# Reading a helical binder against a HEAT repeat surface

The target is a HEAT repeat domain-containing protein from *Thermoflexus*, and the sequence shown may be one domain of it: MSPQASADPEIKRYLRDLGSSNPDRVRAAREALAALGAPALEALIAVLQEEEDSLRWEAVKALRDLGDPRAAPLFIRLLLEDPNPGVRWLAAEGLLRLDETGLQALLEALVHHSDSPWLREGARHVLKALAARGHRTELLPVLEAMDGLEPALTVPPAAQRALDSIFGHGSTA

The binder is a 66-residue minibinder, and the starting design was: MKVTPEEFKRFVEAVVKEFKKYGDPFATERFLESVLDFLVKEGLIPDEPETTDEYAEIINEYIIDW

Backbone model:
């Protein structure tokens, strides 16, 4: 079934419906794609590379709802590069849904790309939510650095310390 | 008088509806969080963690599906 997943008539129909002007068809298609799980993952990723803003936005929504950790690098790329703040928002929500996997990917991105205001914007959203759920001691310094005077200089070391503390050797889950 | 969760929800709903015209959910989130912080500081929402978390969650509920 795997080689046929993106060619599956049902998946193709749902992908077409994501582009519908009828909001109910869009919502139903998004829910159906998310419910399919792994077979929808490759098809949704392909849509992101070739489609217009509105279809890309709905595909990222579906990827967020799917919750597959293989999407974490894609969400990071969208935060860094997508010019549409709605798409970047959904990418941040996608990282948040991936919980520990999304947190690790985000902190790694902050170590290397904290000169990106878009990355810091998405990271602020995700890290505030995750700090409220746990890891507050590790994540508050990253948040404080992002709100400081020189975040491009101060966020990377704070993010690295959070990575080491949460995900380093000997750290607890 | 205090601002109830139901009143705050109607306010958040109205703001998100209006701000969707500008297509920037990050700016919308920051604005709503600033309003919540102000209401807590003015004593219109109790300054208690469980209560302020409830009001913060209302913001998240309305913008999660931007």
């Amino acid at each position: 079934m795997s080689p046929q997943a993106s060619a599956d008539p049902e998946i193709k129909r749902y992908l077409r419906d994501l582009g519908s002007s009828n909001p109910d068809r869009v919502r139903a298609a998004r829910e159906a794609l998310a419910a399919l799980g792994a077979p929808a993952l490759e098809a949704l990723i392909a849509v992101l590379q070739e489609e217009e803003d509105s279809l890309r936005w709905e595909a990222v929504k579906a990827l967020r709802d799917l919750g597959d950790p293989r999407a974490a690098p894609l969400f990071i790329r969208l935060l860094l590069e997508d010019p549409n703040p709605g798409v970047r928002w959904l990418a941040a929500e996608g990282l948040l849904r991936l919980d520990e996997t999304g947190l690790q990917a985000l902190l790694e991105a902050l170590v290397h790309h904290s000169d990106s205001p878009w990355l810091r914007e998405g990271a602020r959203h995700v890290l505030k939510a995750l700090a409220a759920r746990g890891h507050r001691t590790e994540l508050l310094p990253v948040l404080e650095a992002m709100d400081g005077l020189e975040p491009a200089l101060t966020v990377p070391p704070a993010a690295q310390r959070a990575l080491d503390s949460i995900f380093g050797h000997g750290s607890t889950a | 008088m205090k601002v109830t969760p139901e009143e705050f929800k109607r306010f958040v709903e109205a703001v998100v509806k209006e701000f969707k015209k500008y297509g920037d959910p990050f700016a919308t989130e920051r604005f709503l969080e600033s309003v919540l912080d102000f209401l807590v500081k003015e004593g219109l929402i109790p300054d208690e963690p469980e209560t302020t978390d409830e009001y913060a969650e209302i913001i998240n509920e309305y913008i999660i599906d931007w």

Every structure and outcome described here was computed; none was measured at the bench.

## The site and the starting interface

HEAT repeats are pairs of helices that stack side by side into an extended, curved scaffold. The site lay on the target's helices. One end held W57, K61 and R64. The middle held P85, G86, R88, W89, L90 and E93. Beyond them came E121, G122, R124, H125 and K128, then A129, A131, A132, R133 and R136. It is a mixed surface: an exposed tryptophan, small nonpolar patches and many positive charges.

The starting binder met it mainly through its second helix. Binder P25 rested on target P85, G86 and W89, while binder F26 covered R88, W89, E121 and G122. Binder E29 touched W89 and hydrogen-bonded to H125, and binder E33 formed salt bridges with R124 and K128. Two contacts were less comfortable: binder D24 touched P85 but sat near the like-charged E121, and binder R30 sat near the like-charged R124. From the third helix, binder I63 lay against W89 and hydrogen-bonded to it through its backbone. Just after that helix, binder D65 paired with R64.

## Charged pairs and the tryptophan patch

Upon E33→Y and D65→A, the complex with the target was predicted to form less readily. In the starting design, E33 bridged target R124 and K128, and D65 bridged target R64. The mutant had no reliably predicted placement, so its new contacts cannot be described. A likely reason is that neither tyrosine nor alanine carries the negative charge that had answered those basic residues. The starting design remained the running best.

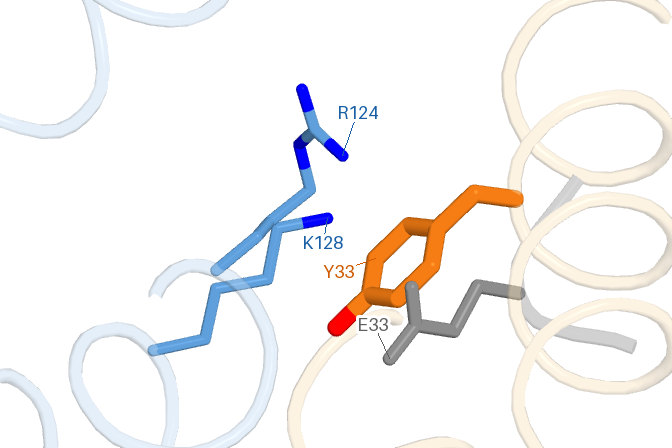
Close-up of E33→Y, with the old side chain in gray, the new one in orange and target residues R124 and K128 in blue. Each close-up shows one of several predicted models, with close polar atoms joined by dashes; the discussion ignores those that don't recur across predictions.

Flagging R30→P and I63→G: predicted to be probably looser than the running best. R30 had sat near target R124, and I63 had covered target W89 while its backbone hydrogen-bonded there. Again the model settled on no dependable pose. Proline and glycine both tend to disfavor helices, and both positions lie within one, which may explain the loss. Neither mutation was kept.

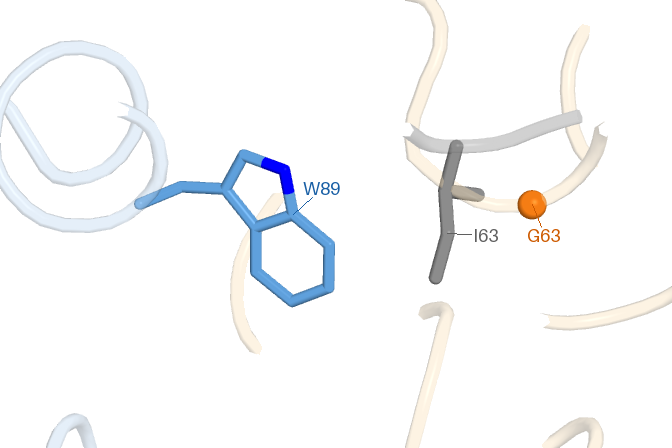
Close-up of I63→G, laid onto the earlier design's pose, with target residue W89.

With D24→W, P25→K and E33→T introduced, the predicted affinity of the binder for the target fell sharply. Before, D24 touched target P85, P25 rested on P85, G86 and W89, and E33 held R124 and K128. No trustworthy arrangement emerged afterwards. One plausible contributor is lysine at 25, which set a charged side chain where a nonpolar one had met a largely nonpolar patch, but the three changes cannot be separated. The running best was unchanged.

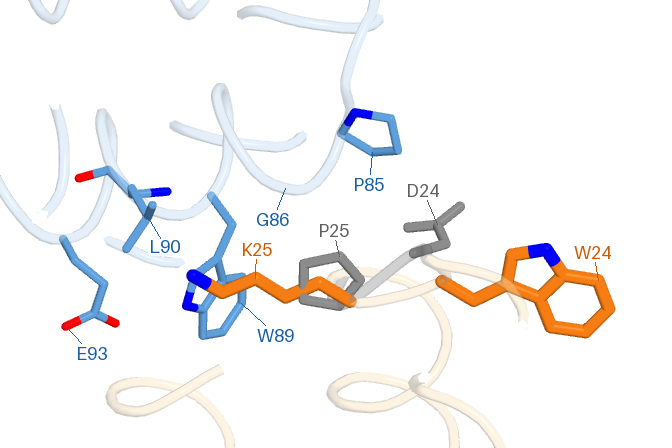
Close-up of D24→W and P25→K, laid onto the earlier design's pose, with target residues P85, G86, W89, L90 and E93.

## The third helix

Next to the running best, the P49→Q, I63→L variant was predicted to bind the target better. Yet the listed contacts hardly changed. Residue 49 had no steady target contact before or after, and leucine 63 kept both the packing against target W89 and the backbone hydrogen bond to it. The contacts therefore do not explain the gain, nor show which mutation supplied it. Both were carried forward in a new running best.

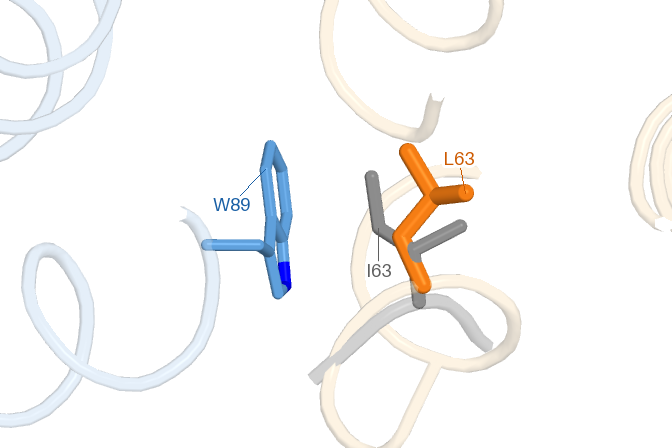
Close-up of I63→L, with target residue W89.

Model output for K41→R and I64→A: predicted binding to the target about unaltered. Residue 41 made no steady contact either way. I64 had hydrogen-bonded to target R64 through its backbone; alanine left only marginal contact with R64, W89 and E93. Meanwhile binder W66 came to rest on W89, which may have offset the loss. The running best kept K41 and I64.

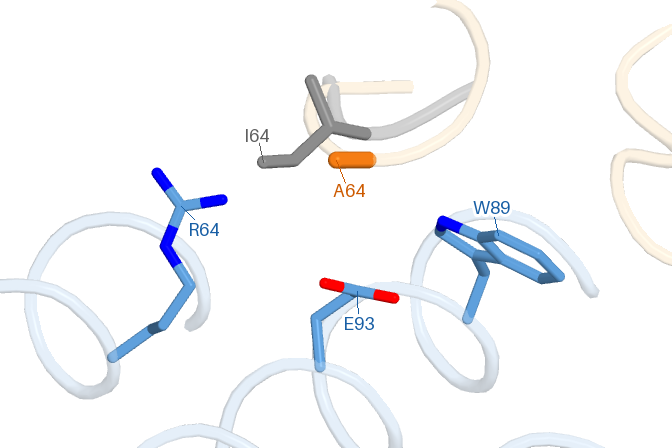
Close-up of I64→A in the mutant that also carried K41→R, with target residues R64, W89 and E93.

Computed A56→Y, E57→L and I64→A against the running best; predicted outcome strongly positive for binding. A56 and E57 had no steady target contacts. Y56 now lay over target K128, A129 and A132, and L57 over A132 and R133. A64 retained the backbone hydrogen bond to R64. Nearby, E33 gained packing against K128, Q49 met R136, and D53 reached A132. The larger nonpolar surface at 56 and 57 probably helped, especially since I64→A had made little difference in its earlier pairing. Still, the two newcomers were not tested separately. All three mutations entered the running best.

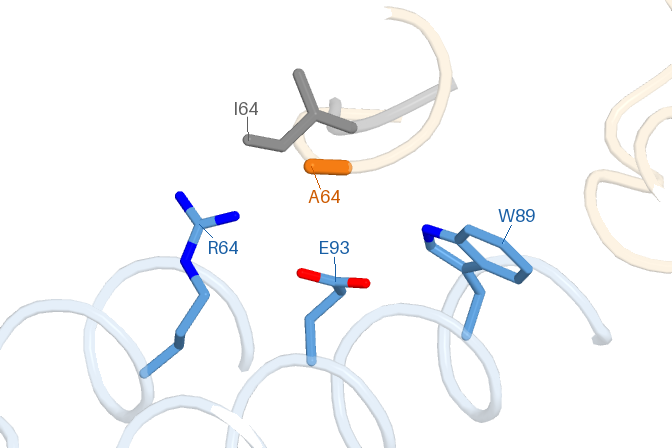
Close-up of I64→A in the mutant that also carried A56→Y and E57→L, with target residues R64, W89 and E93.

Upon E33→P and A64→M, the complex with the target was predicted to form far less readily. E33 had been bridging R124 and K128 and lying against K128, while A64 had offered its backbone to R64. The mutant's pose was too uncertain to read. Proline inside the second helix was a probable liability, besides lacking glutamate's charge; methionine's share is unknown. The running best stood.

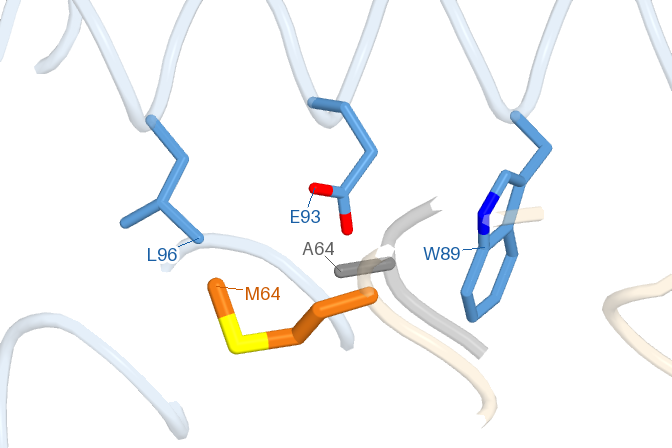
Close-up of A64→M, with target residues W89, E93 and L96.

Flagging Q49→D, Y56→W and L63→F: predicted to be probably much looser than the running best. D49 kept its contact with target R136 and added a salt bridge, and F63 preserved both contacts with W89. W56, however, touched only K128, losing A129 and A132, and binder D65 lost its salt bridge with R64. The lost alanine contacts may have outweighed the new charge pair, though the combination hides each mutation's effect. None was carried forward.

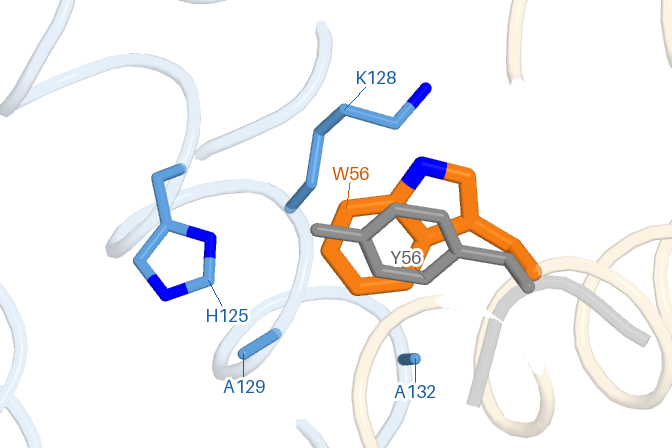
Close-up of Y56→W, with target residues H125, K128, A129 and A132.

With D53→E and L57→F introduced, the predicted affinity of the binder for the target fell sharply. E53 kept the salt bridge with target R136 but gave up packing on A132. F57 lost steady contact with A132 and R133. Elsewhere, E33 lost its bridge to R124, Q49 its contact with R136, and Y56 its contact with A132. Phenylalanine's different size and shape may have suited the spot less well than leucine's, but the paired change leaves that open. The running best retained D53 and L57.

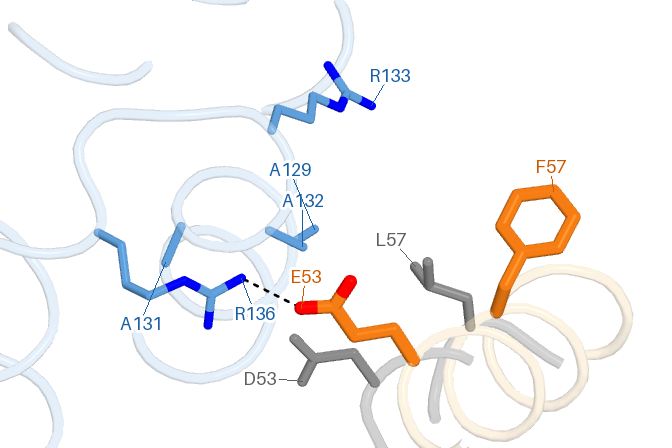
Close-up of D53→E and L57→F, with target residues A129, A131, A132, R133 and R136.

Next to the running best, the E29→S, L57→D variant was predicted to bind the target much worse. S29 still touched W89 but lost both packing and hydrogen bonding to H125. D57 made no steady contact where L57 had covered A132 and R133. E33 also lost its bridge to R124 and its packing on K128, and Q49 lost R136. Shorter, more polar side chains probably covered less of the surface; the individual costs remain unresolved. Neither mutation was retained.

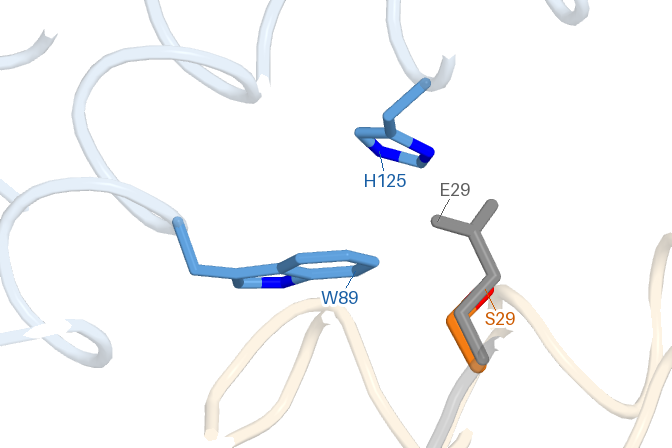
Close-up of E29→S, with target residues W89 and H125.

Model output for Y56→V and L57→F: predicted binding to the target severely impaired. V56 lost the contacts with K128, A129 and A132, and F57 again lacked steady contact with A132 or R133. E33 no longer packed on K128, nor D53 on A132. Valine is much smaller than tyrosine, a likely reason for the gap at 56. The running best did not change.

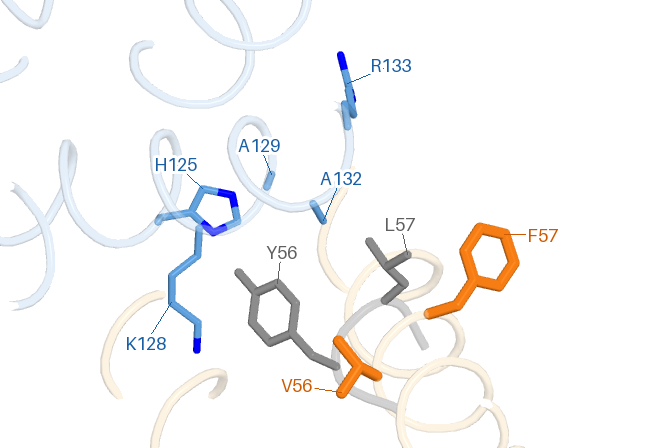
Close-up of Y56→V and L57→F, with target residues H125, K128, A129, A132 and R133.

Computed K20→R and N60→V against the running best; predicted outcome positive for binding. Residue 20 had no steady target contact in either form. N60 had only grazed E93, H125, A129 and R133, whereas V60 settled against H125 and A129. Binder W66 lost its contact with W89. Nonpolar valine probably suited the alanine side of this spot better than polar asparagine. Both mutations joined the running best.

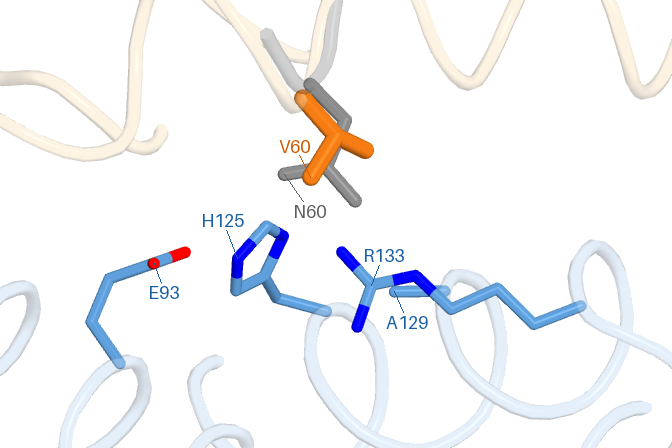
Close-up of N60→V, with target residues E93, H125, A129 and R133.

## The second helix and the surrounding scaffold

Upon F26→M and Y56→R, the complex with the target was predicted to form far less readily. F26 had covered R88, W89, E121 and G122, while Y56 had lain against K128 and A132. No reliable pose replaced them. Arginine at 56 would have brought positive charge toward K128, a plausible source of repulsion, but methionine at 26 may also have contributed. F26 and Y56 stayed.

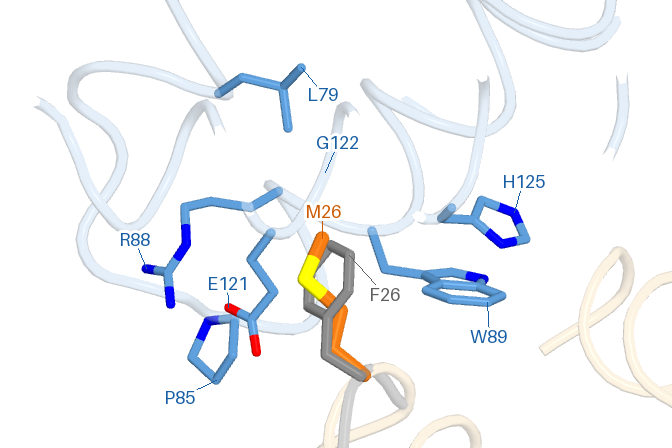
Close-up of F26→M, with target residues L79, P85, R88, W89, E121, G122 and H125.

Flagging Y22→L and T52→I: predicted to be probably indistinguishable from the running best. Neither position had a steady target contact before or after, which fits the small effect. The running best kept Y22 and T52.

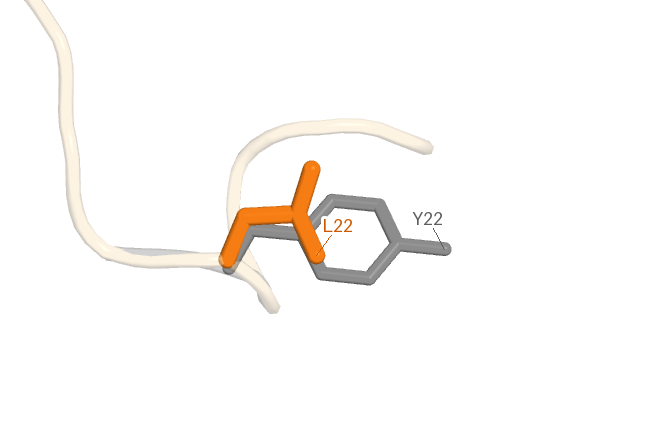
Close-up of Y22→L, with no target residue close enough to be drawn.

With P5→K and F38→E introduced, the predicted affinity of the binder for the target held about steady. Both positions lacked steady target contacts in either form. Binder D65 gained contact with target K61, but that brought no clear predicted benefit. Neither mutation was carried forward.

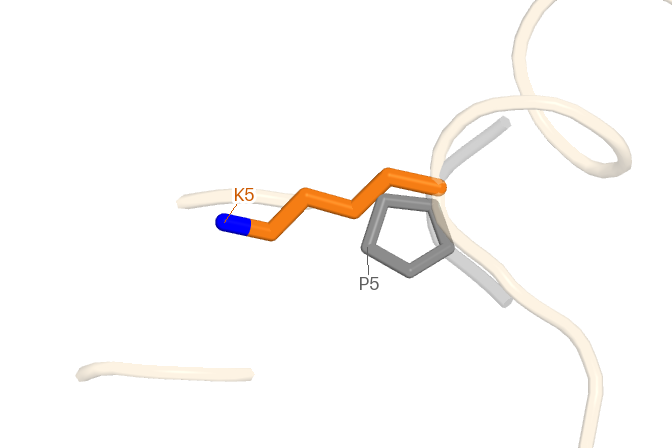
Close-up of P5→K, with no target residue close enough to be drawn.

Next to the running best, the A27→L, E61→D variant was predicted to bind the target about equally well. Neither residue touched the target steadily before or after, so little change at the interface was apparent. The running best kept A27 and E61.

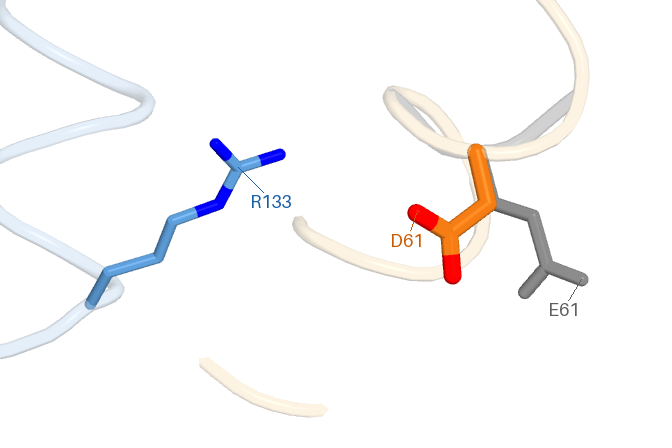
Close-up of E61→D, with target residue R133.

Model output for F26→Y and E33→D: predicted binding to the target impaired. Y26 preserved F26's packing and added a hydrogen bond to the backbone of R88. D33 kept the bridge to K128 but lost the one to R124 and the packing on K128. R30 moved from its like-charged neighbor R124 to a salt bridge with E121, while Y56 lost A132. Aspartate's shorter side chain may have cost more than the new polar contacts returned. F26 and E33 were retained.

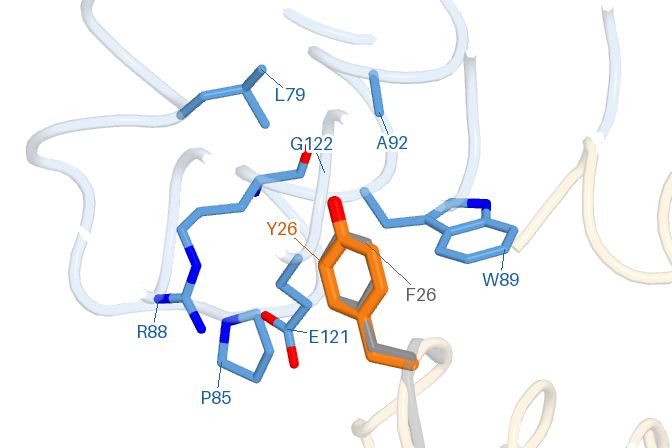
Close-up of F26→Y, with target residues L79, P85, R88, W89, A92, E121 and G122.

Computed P25→E, L57→Y and A64→K against the running best; predicted outcome strongly negative for binding. P25 had rested on P85, G86 and W89, L57 on A132 and R133, and A64 had hydrogen-bonded through its backbone to R64. The resulting pose was not dependable. Glutamate put charge against the largely nonpolar patch beneath residue 25, one possible cause among three changes. The running best again stood.

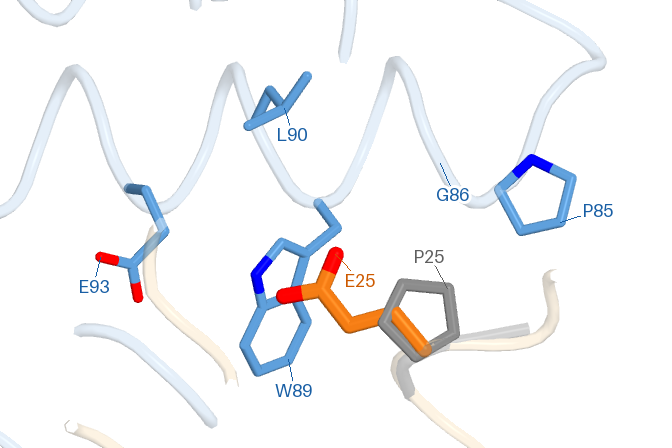
Close-up of P25→E, laid onto the earlier design's pose, with target residues P85, G86, W89, L90 and E93.

That was the last trial. The overall best was the mutant that introduced K20→R and N60→V on top of the earlier gains, and it was predicted to bind far better than the starting design: MKVTPEEFKRFVEAVVKEFRKYGDPFATERFLESVLDFLVKEGLIPDEQETTDEYYLIIVEYLADW

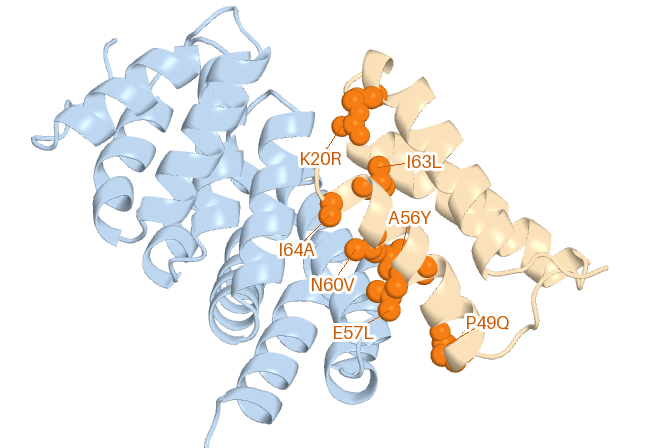
The whole final complex, with the target in pale blue, the binder in pale orange and the side chains that differ from the start as orange spheres.

## What this target wants from a binder

The predictions favor a binder that covers the target with both its second and third helices. Around target W89, they favor compact P25, aromatic F26 and leucine at 63. Charged replacements at 25 accompanied large predicted losses, as did methionine at 26; tyrosine at 26 was part of a milder one. Glycine and phenylalanine at 63 also appeared in weaker combinations, so their own effects remain uncertain.

For the basic residues, the predictions favor acids of suitable length: E33 facing R124 and K128, D53 facing R136, and D65 facing R64. Tyrosine, threonine, proline and aspartate at 33 all came with losses, though never alone. E29 appears useful for joining W89 and H125.

Along the alanine-lined stretch, Y56, L57 and V60 form the favored nonpolar surface, with Y56 also covering K128. Tryptophan, valine and arginine at 56, and phenylalanine, aspartate and tyrosine at 57, all occurred in much weaker combinations. At 64, where the backbone makes the contact, small alanine served well; methionine and lysine appeared only in failed combinations.

The predictions advise against proline within the contacting helices, charge against the nonpolar patch, and trading away broad contact for a single new polar one. Positions without steady target contacts, such as 5, 22, 27, 38, 41, 52 and 61, offered little predicted gain in the pairs tried. Contacts alone are not a complete guide, however: the gain with Q49 and L63 came without any visible change in them.